# Antibody Fv design review: a Butyrivibrio cobalt transporter

The target is a cobalt transporter from Butyrivibrio, possibly a single domain of it.

Target sequence: MGHDHEHHHEHEHHHHDHEGGTPAEKLHALMNYMVTHNADHTHELEHLAEHVKESGNTEAYDLTMEAVRFYEQGNEVLKKALEKMDK

Starting Fv, with heavy (H:) and light (L:) chains each numbered sequentially: VH: EVQLVESGGGLVQPGGSLRLSCAASGYTYSSYEDNWVRQAPGKGLEWVGDIYYSSGIINYNQNFKDRFTISRDKSKNTAYLQMNSLRAEDTAVYYCARRPIKSRSEPLEYYWGQGTLVTVSS VL: DIQMTQSPSSLSASVGDRVTITCRASESVGDTSYDSLNWFQQKPGKAPKLLIYSADKLQSGVPSRFSGSGSGTDFTLTISSLQPEDFATYYCHQSYNAPGAFGQGTKVEIK

This is the structural model for those sequences.
Amino acid sequence: MGHDHEHHHEHEHHHHDHEGGTPAEKLHALMNYMVTHNADHTHELEHLAEHVKESGNTEAYDLTMEAVRFYEQGNEVLKKALEKMDK
Amino acid sequence: EVQLVESGGGLVQPGGSLRLSCAASGYTYSSYEDNWVRQAPGKGLEWVGDIYYSSGIINYNQNFKDRFTISRDKSKNTAYLQMNSLRAEDTAVYYCARRPIKSRSEPLEYYWGQGTLVTVSS
Amino acid sequence: DIQMTQSPSSLSASVGDRVTITCRASESVGDTSYDSLNWFQQKPGKAPKLLIYSADKLQSGVPSRFSGSGSGTDFTLTISSLQPEDFATYYCHQSYNAPGAFGQGTKVEIK
Repeated sequence: MGHDHEHHHEHEHHHHDHEGGTPAEKLHALMNYMVTHNADHTHELEHLAEHVKESGNTEAYDLTMEAVRFYEQGNEVLKKALEKMDK
Repeated sequence: EVQLVESGGGLVQPGGSLRLSCAASGYTYSSYEDNWVRQAPGKGLEWVGDIYYSSGIINYNQNFKDRFTISRDKSKNTAYLQMNSLRAEDTAVYYCARRPIKSRSEPLEYYWGQGTLVTVSS
Repeated sequence: DIQMTQSPSSLSASVGDRVTITCRASESVGDTSYDSLNWFQQKPGKAPKLLIYSADKLQSGVPSRFSGSGSGTDFTLTISSLQPEDFATYYCHQSYNAPGAFGQGTKVEIK
């Protein structure tokens, strides 16, 4: 579910994620988690891009910021998918 | 300051081709999105497509993708719009518009050229 | 694709009038932090000029009589006291998702 390659601490999920919801409710909760998680990762990537710029590698910075732009667009499309799951 | 200058417009017969250029000054190392926008006489603005200058990724308005091709030459800081199989309804002023890619928390910048007129007529 | 609908298509007004132009998107054009809804001014024979970005943020150098509001799908441009240099056509524009889209324009004419 998450993009955290090193992370196996997903076991720290909050109590609120789900007591016996319907399959549709469980799927919605997972998608909502992905939307929030991907938005957070996009902000982290933007922050990382500033460090790349500070290192003097402007070419890599420029490409990373274009990638951030595309992740933002993808995140918006995913939010629209989530909205369709509310219906 | 950023300046954009479109060129390559003119009179062309239906079925013909033209290549428009958008030359920019004042940029060397920024990431940005170059847009092509057209405006038929007396009509509103219509987005044609864009290109991301660093990656070269291109998006098209679906209505034009079969006939129009966007490209750029980084060494000349120039974006291009190749228009093929031109029709009378393609008659318009064609603008390039540049949006620097920045954090969304920063003020938006949006630069426009003066436009170049394309007339498609027998 | 996102459709942008402006209202009215044109209006006549006098210097000093308050003018309101609306824009409706067929889908939301923002996220939790920003709405990617911009307003442009265009005078005959000239390129468009950015007035408002992110729905309500005034571009540098643009007079404070211009303001924007709204979120999600419904947005408004207001000119609090129309000046002679404000007679122009105004466009809303979403730039968040490709393809970017303009409204059809609102022409503000001298009464």

All structures and binding outcomes here come from computation, not from experiment.

## L:D31S

With L:D31S, predicted binding is essentially unchanged. In CDR-L1, L:D31 sits near the target's E76 (target residues carry no prefix), and serine makes no steady contact. Removing this like-charge pairing brings no clear benefit, so the starting Fv remains the working design.

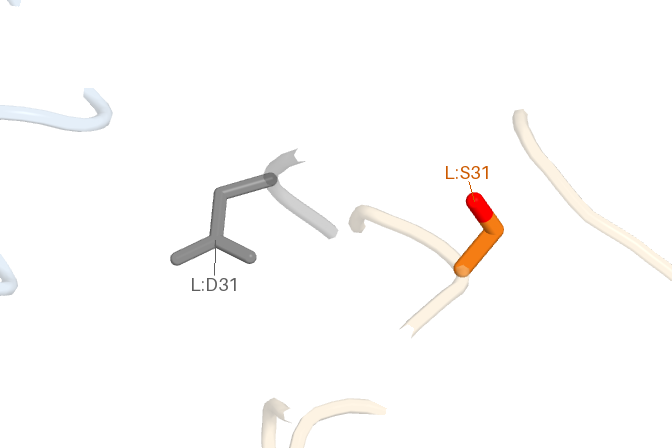
L:D31S, with the old binder laid onto the new pose, the old side chain gray and the new orange; target residues, blue in close-ups, are too distant to appear. Dashes in these pictures mark polar contacts in a single prediction; the text follows the consensus of the predictions, so the two can differ.

## H:S103N

H:S103N leaves predicted binding about level. In CDR-H3, the serine hydrogen-bonds to E46. The longer asparagine packs against E46 and hydrogen-bonds to E50 instead, while H:R104 gains packing on E46. The exchange of polar partners appears even, and the mutant is not kept.

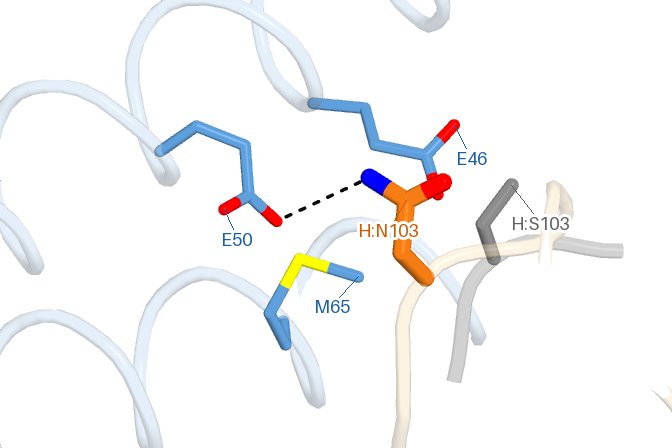
H:S103N with target E46, E50 and M65.

## H:S54D

Predicted binding is weaker with H:S54D. This CDR-H2 serine rests against L63 and hydrogen-bonds to E66 through backbone and side chain. The mutant cannot be placed confidently on the target, plausibly because aspartate brings a negative charge up to E66.

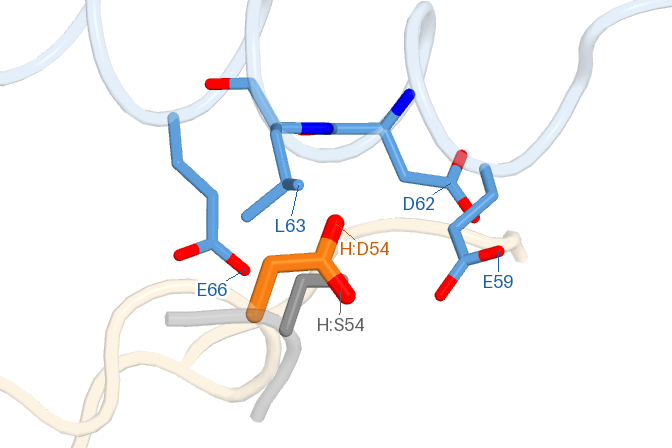
H:S54D laid onto the earlier design's pose, with target E59, D62, L63 and E66.

## L:Y96I

L:Y96I makes predicted binding much stronger. The CDR-L3 tyrosine packs on E72 and E76 and hydrogen-bonds to the E72 backbone. Isoleucine gives up that bond but adds Q73 to the packing. A compact, branched side chain probably fits better against the aliphatic stems of these polar residues. This mutant becomes the working design.

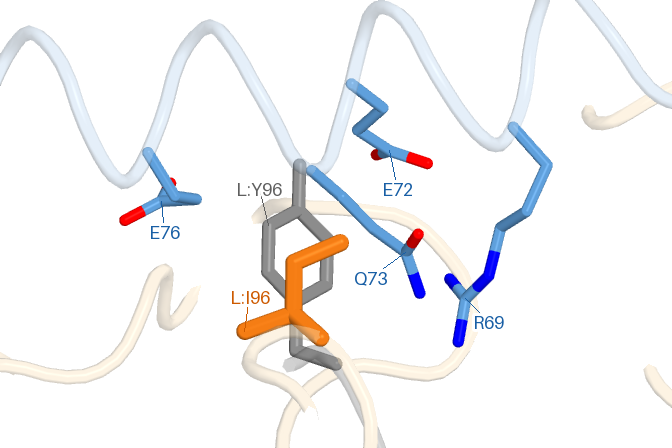
L:Y96I with target R69, E72, Q73 and E76.

## L:I96F

L:I96F greatly reduces predicted binding. Phenylalanine still lies against E72, Q73 and E76 and even adds a backbone hydrogen bond to Q73, so the contacts do not explain the loss. Together with the tyrosine result, it suggests that an aromatic ring is the wrong shape here.

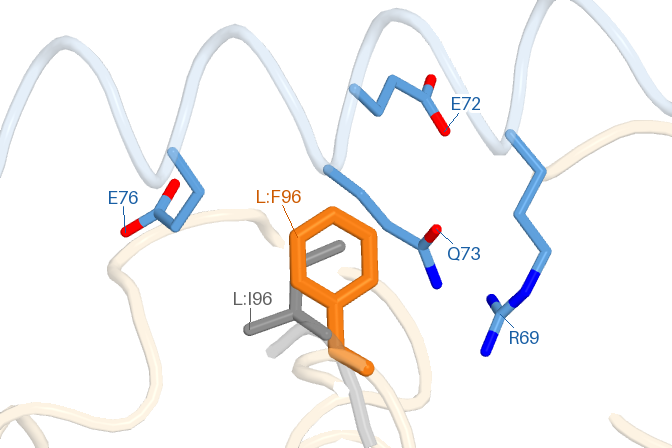
L:I96F with target R69, E72, Q73 and E76.

## H:S30K

The H:S30K mutant has weaker predicted binding. In the working design, this CDR-H1 serine hydrogen-bonds to D62. Lysine only grazes D62, and H:S54 loses its packing there. Despite the complementary charge, the long side chain seems a poor substitute for a short, well-placed hydroxyl.

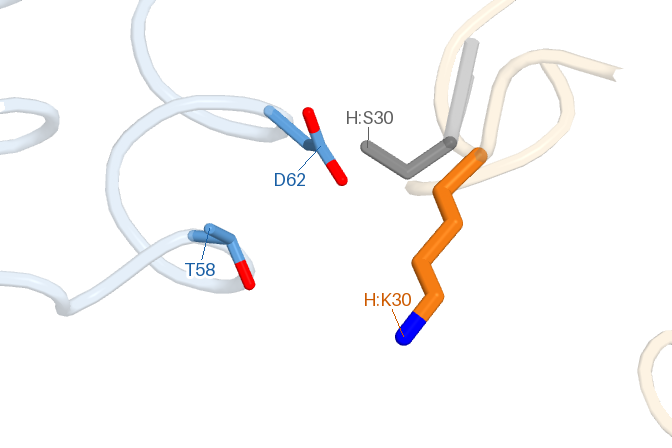
H:S30K with target T58 and D62.

## L:S28F

Predicted binding falls sharply with L:S28F. The CDR-L1 serine's backbone hydrogen bond to K80 gives way to phenylalanine packing on that lysine, and in the heavy chain H:S54 loses contact with D62. The bulky ring may disturb how the whole Fv sits.

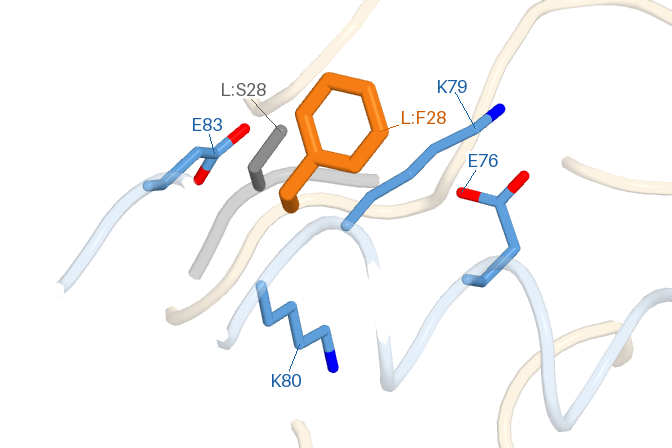
L:S28F with target E76, K79, K80 and E83.

## L:D31S

Made alongside L:I96, L:D31S improves predicted binding. Neither aspartate nor serine contacts the target steadily in this background, but L:N97 gains packing on E76. The effect is probably indirect, perhaps because less negative charge lets the light-chain loops settle by E76. The edit that was neutral in the starting Fv now joins the working design.

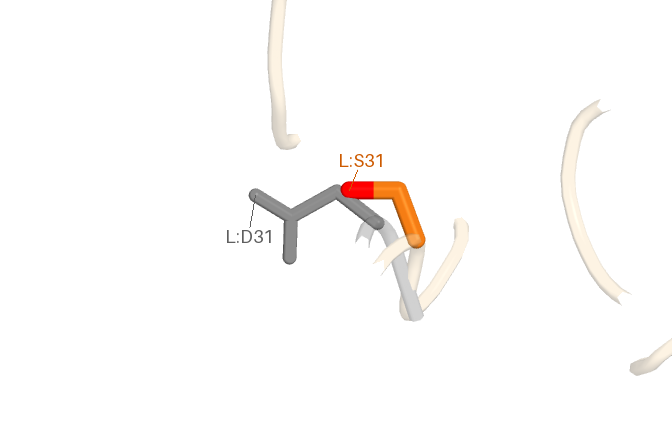
L:D31S, with no target residue near enough to draw.

## L:I96F

With L:S31 in place, L:I96F again makes predicted binding much weaker. Phenylalanine keeps the E76 packing and bonds to Q73 through its backbone, but no longer packs on E72 or Q73. H:Y52 gains a hydrogen bond to R69, while L:D35 loses its backbone bond and packing there, and H:R104 leaves V68. The ring appears to unsettle neighboring loops.

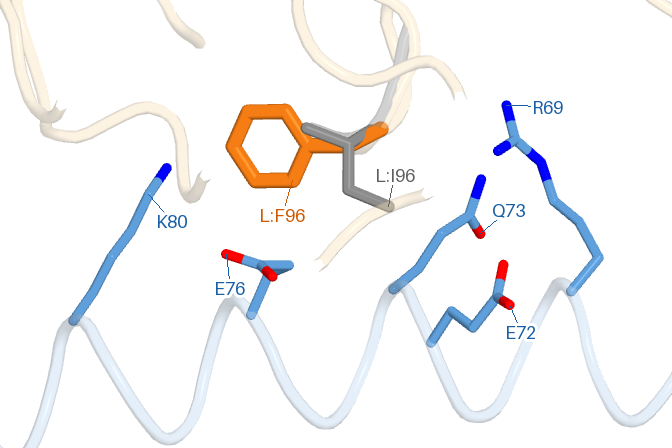
L:I96F with target R69, E72, Q73, E76 and K80.

## H:K102V

H:K102V causes a large drop in predicted binding. The CDR-H3 lysine only brushes Y61 and M65, and valine brushes M65 alone. Elsewhere, H:S103 trades its backbone bond with Y61 for a bond to E46, and H:Y52 bonds to R69, but H:R104 loses V68 and L:S28 loses its bond to E83. Lysine may support the loop's shape or offset the target's negative charge.

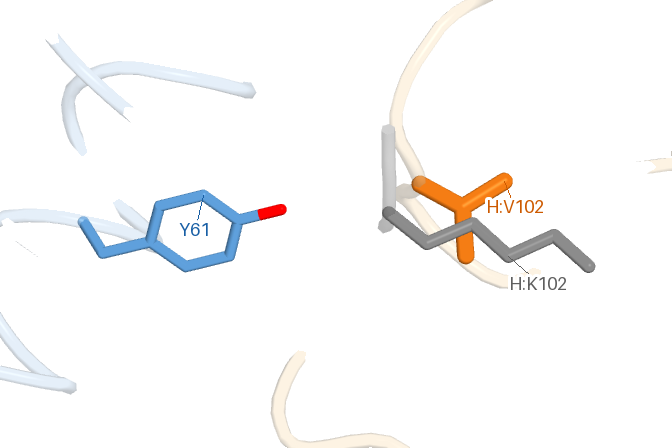
H:K102V with target Y61.

## H:Y52F

Predicted binding is about the same with H:Y52F. In CDR-H2, phenylalanine packs on E66, R69 and F70 just as tyrosine does, suggesting that the hydroxyl contributes little. The working design keeps tyrosine.

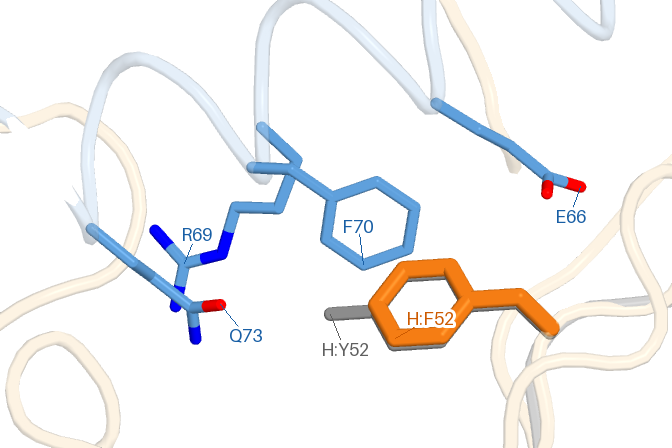
H:Y52F with target E66, R69, F70 and Q73.

## H:S103G

H:S103G has no appreciable effect on predicted binding and is not adopted. Glycine preserves the backbone hydrogen bond to Y61, although H:R104 loses its E46 salt bridge and V68 packing. As with asparagine, the side chain at this position seems to matter little.

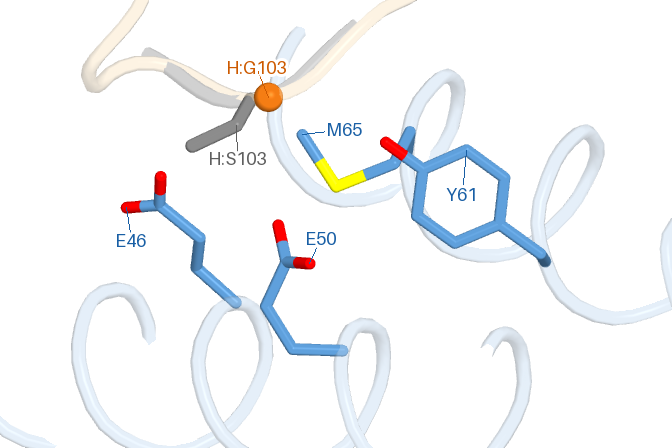
H:S103G with target E46, E50, Y61 and M65.

## L:G30N

With L:G30N, predicted binding holds steady. The CDR-L1 glycine's backbone bond to E76 is replaced by an asparagine side-chain bond and packing. H:S103 gains a bond to E50, and H:R104 picks up M65 while losing V68 and its backbone bond and salt bridge to E46. These changes apparently balance, and glycine stays.

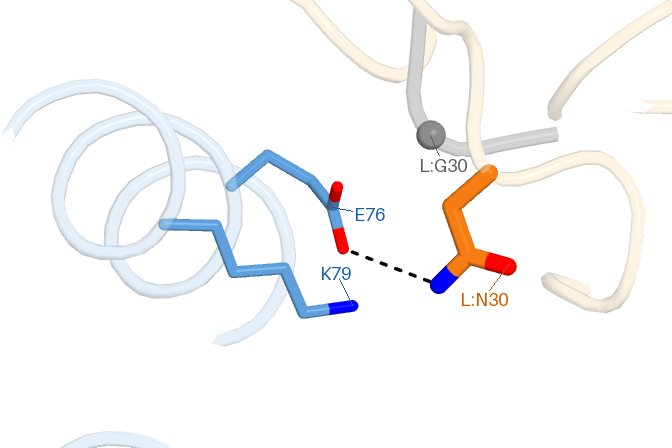
L:G30N with target E76 and K79.

## H:S55I

H:S55I leaves predicted binding far weaker. This CDR-H2 serine hydrogen-bonds to E66 through both backbone and hydroxyl, and the mutant has no reliable modelled position on the target. Isoleucine cannot replace the hydroxyl's bond and probably crowds the carboxylate.

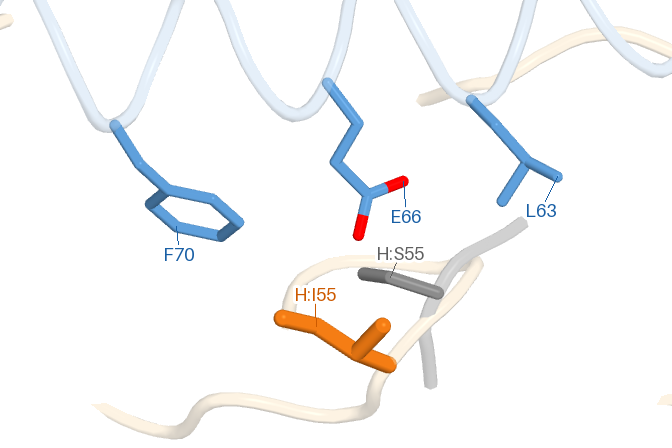
H:S55I with target L63, E66 and F70.

## H:Y52H

Predicted binding is greatly reduced by H:Y52H. Histidine keeps the packing on E66 and F70 but loses R69, and L:N97 comes away from E76. Since phenylalanine is tolerated, the position seems to need a larger, less polar ring that also reaches the arginine.

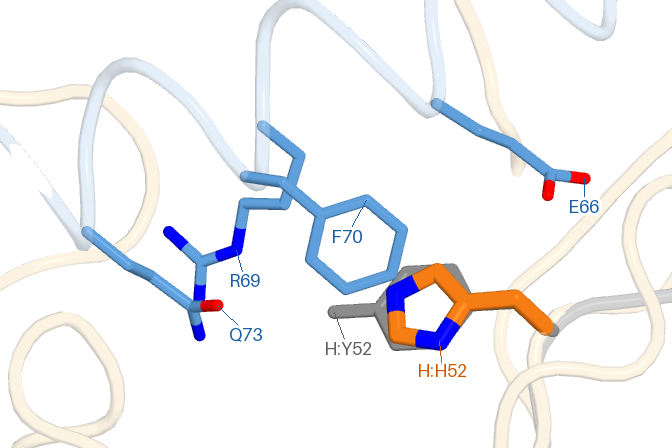
H:Y52H with target E66, R69, F70 and Q73.

## L:I96S

The L:I96S mutant shows much weaker predicted binding. Serine loses E72 and only skims Q73 and E76. H:R99 gains packing on R69 and H:S103 switches from Y61 to E46, while the H:R104 contact with V68 and the L:S28 bond to E83 disappear. Serine is probably too small and polar for a space that the aromatic rings overfill.

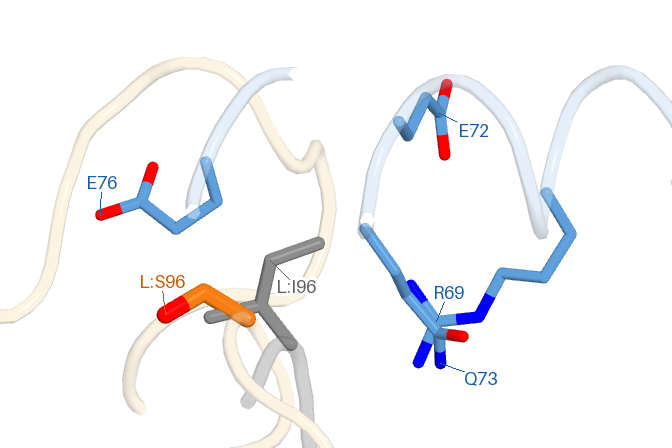
L:I96S with target R69, E72, Q73 and E76.

## H:R104M

H:R104M weakens predicted binding severely. The CDR-H3 arginine forms salt bridges with E46 and E72 and packs against them and V68. Methionine retains the backbone bond to E46 and packing on the glutamates, but loses V68 and the salt bridges. The Fv shifts, parting H:S54 from D62, L:S28 from E83 and L:G30 from E76. Positive charge here likely helps anchor the pose.

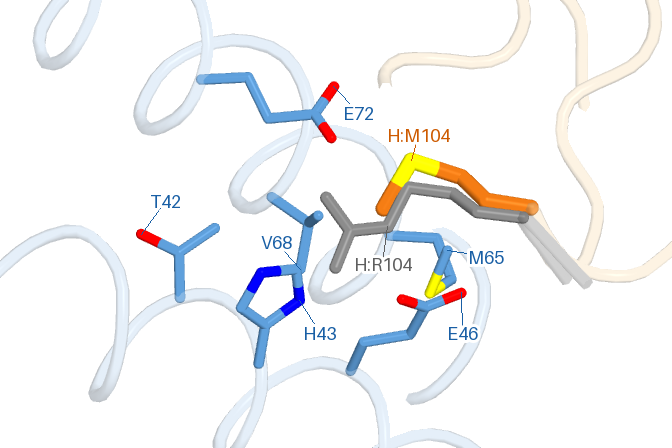
H:R104M with target T42, H43, E46, M65, V68 and E72.

## L:V29R

With L:V29R, predicted binding is much weaker. The CDR-L1 valine makes only glancing contact with E76, and the mutant yields no dependable pose. The contacts offer no explanation, though valine may support the loop in a way that arginine cannot.

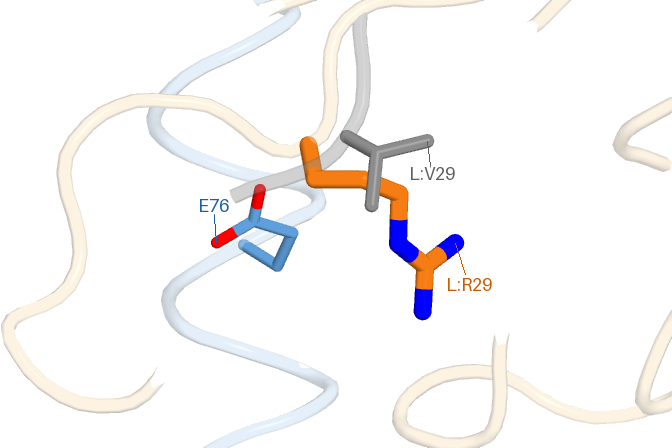
L:V29R with target E76.

## The final design

The best design carries L:Y96I and L:D31S. Its predicted binding is much stronger than the starting Fv's, and its modelled interface is moderately confident.

Final sequences: VH: EVQLVESGGGLVQPGGSLRLSCAASGYTYSSYEDNWVRQAPGKGLEWVGDIYYSSGIINYNQNFKDRFTISRDKSKNTAYLQMNSLRAEDTAVYYCARRPIKSRSEPLEYYWGQGTLVTVSS VL: DIQMTQSPSSLSASVGDRVTITCRASESVGSTSYDSLNWFQQKPGKAPKLLIYSADKLQSGVPSRFSGSGSGTDFTLTISSLQPEDFATYYCHQSINAPGAFGQGTKVEIK

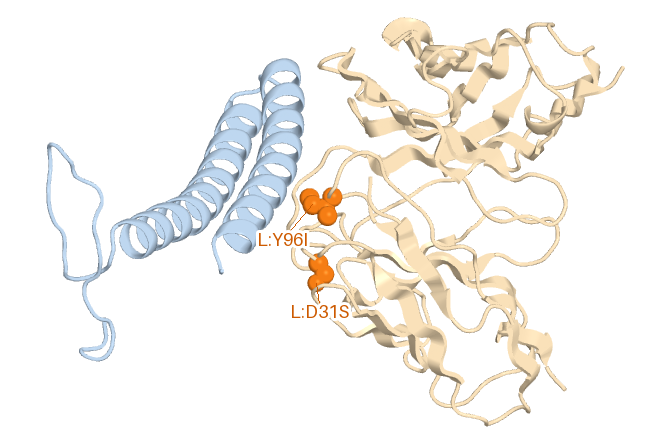
The final complex, with the target pale blue, the binder pale orange and the side chains that differ from the start as orange spheres.

## What this target wants

On this acidic, helical surface, the predictions favor small hydroxyl side chains around D62 and E66, supplied by H:S30, H:S54 and H:S55, with H:S31 also bonding to E66. They favor tyrosine or phenylalanine at H:52 across E66, R69 and F70, and arginine at H:104 between E46 and E72. Losing only the E46 salt bridge is tolerated, so the E72 pairing may matter more.

In the light chain, the clearest preference is for a medium-sized aliphatic residue, L:I96, against E72, Q73 and E76. Alongside it, neutral serine is favored over aspartate at L:31. L:S28 suits the edge at K80 and E83, while L:D35 and L:S95 hold R69. H:103 and L:30 accept the small or polar replacements tried, without gain.

The predictions disfavor acidic or bulky replacements for the serines at E66, histidine at H:52, aromatics or serine at L:96, and a large ring at L:28. Added positive charge does not help at H:30 or L:29, despite nearby acids. H:K102 and L:V29 are best retained, since replacing either sharply reduces predicted binding even though they hardly contact the target.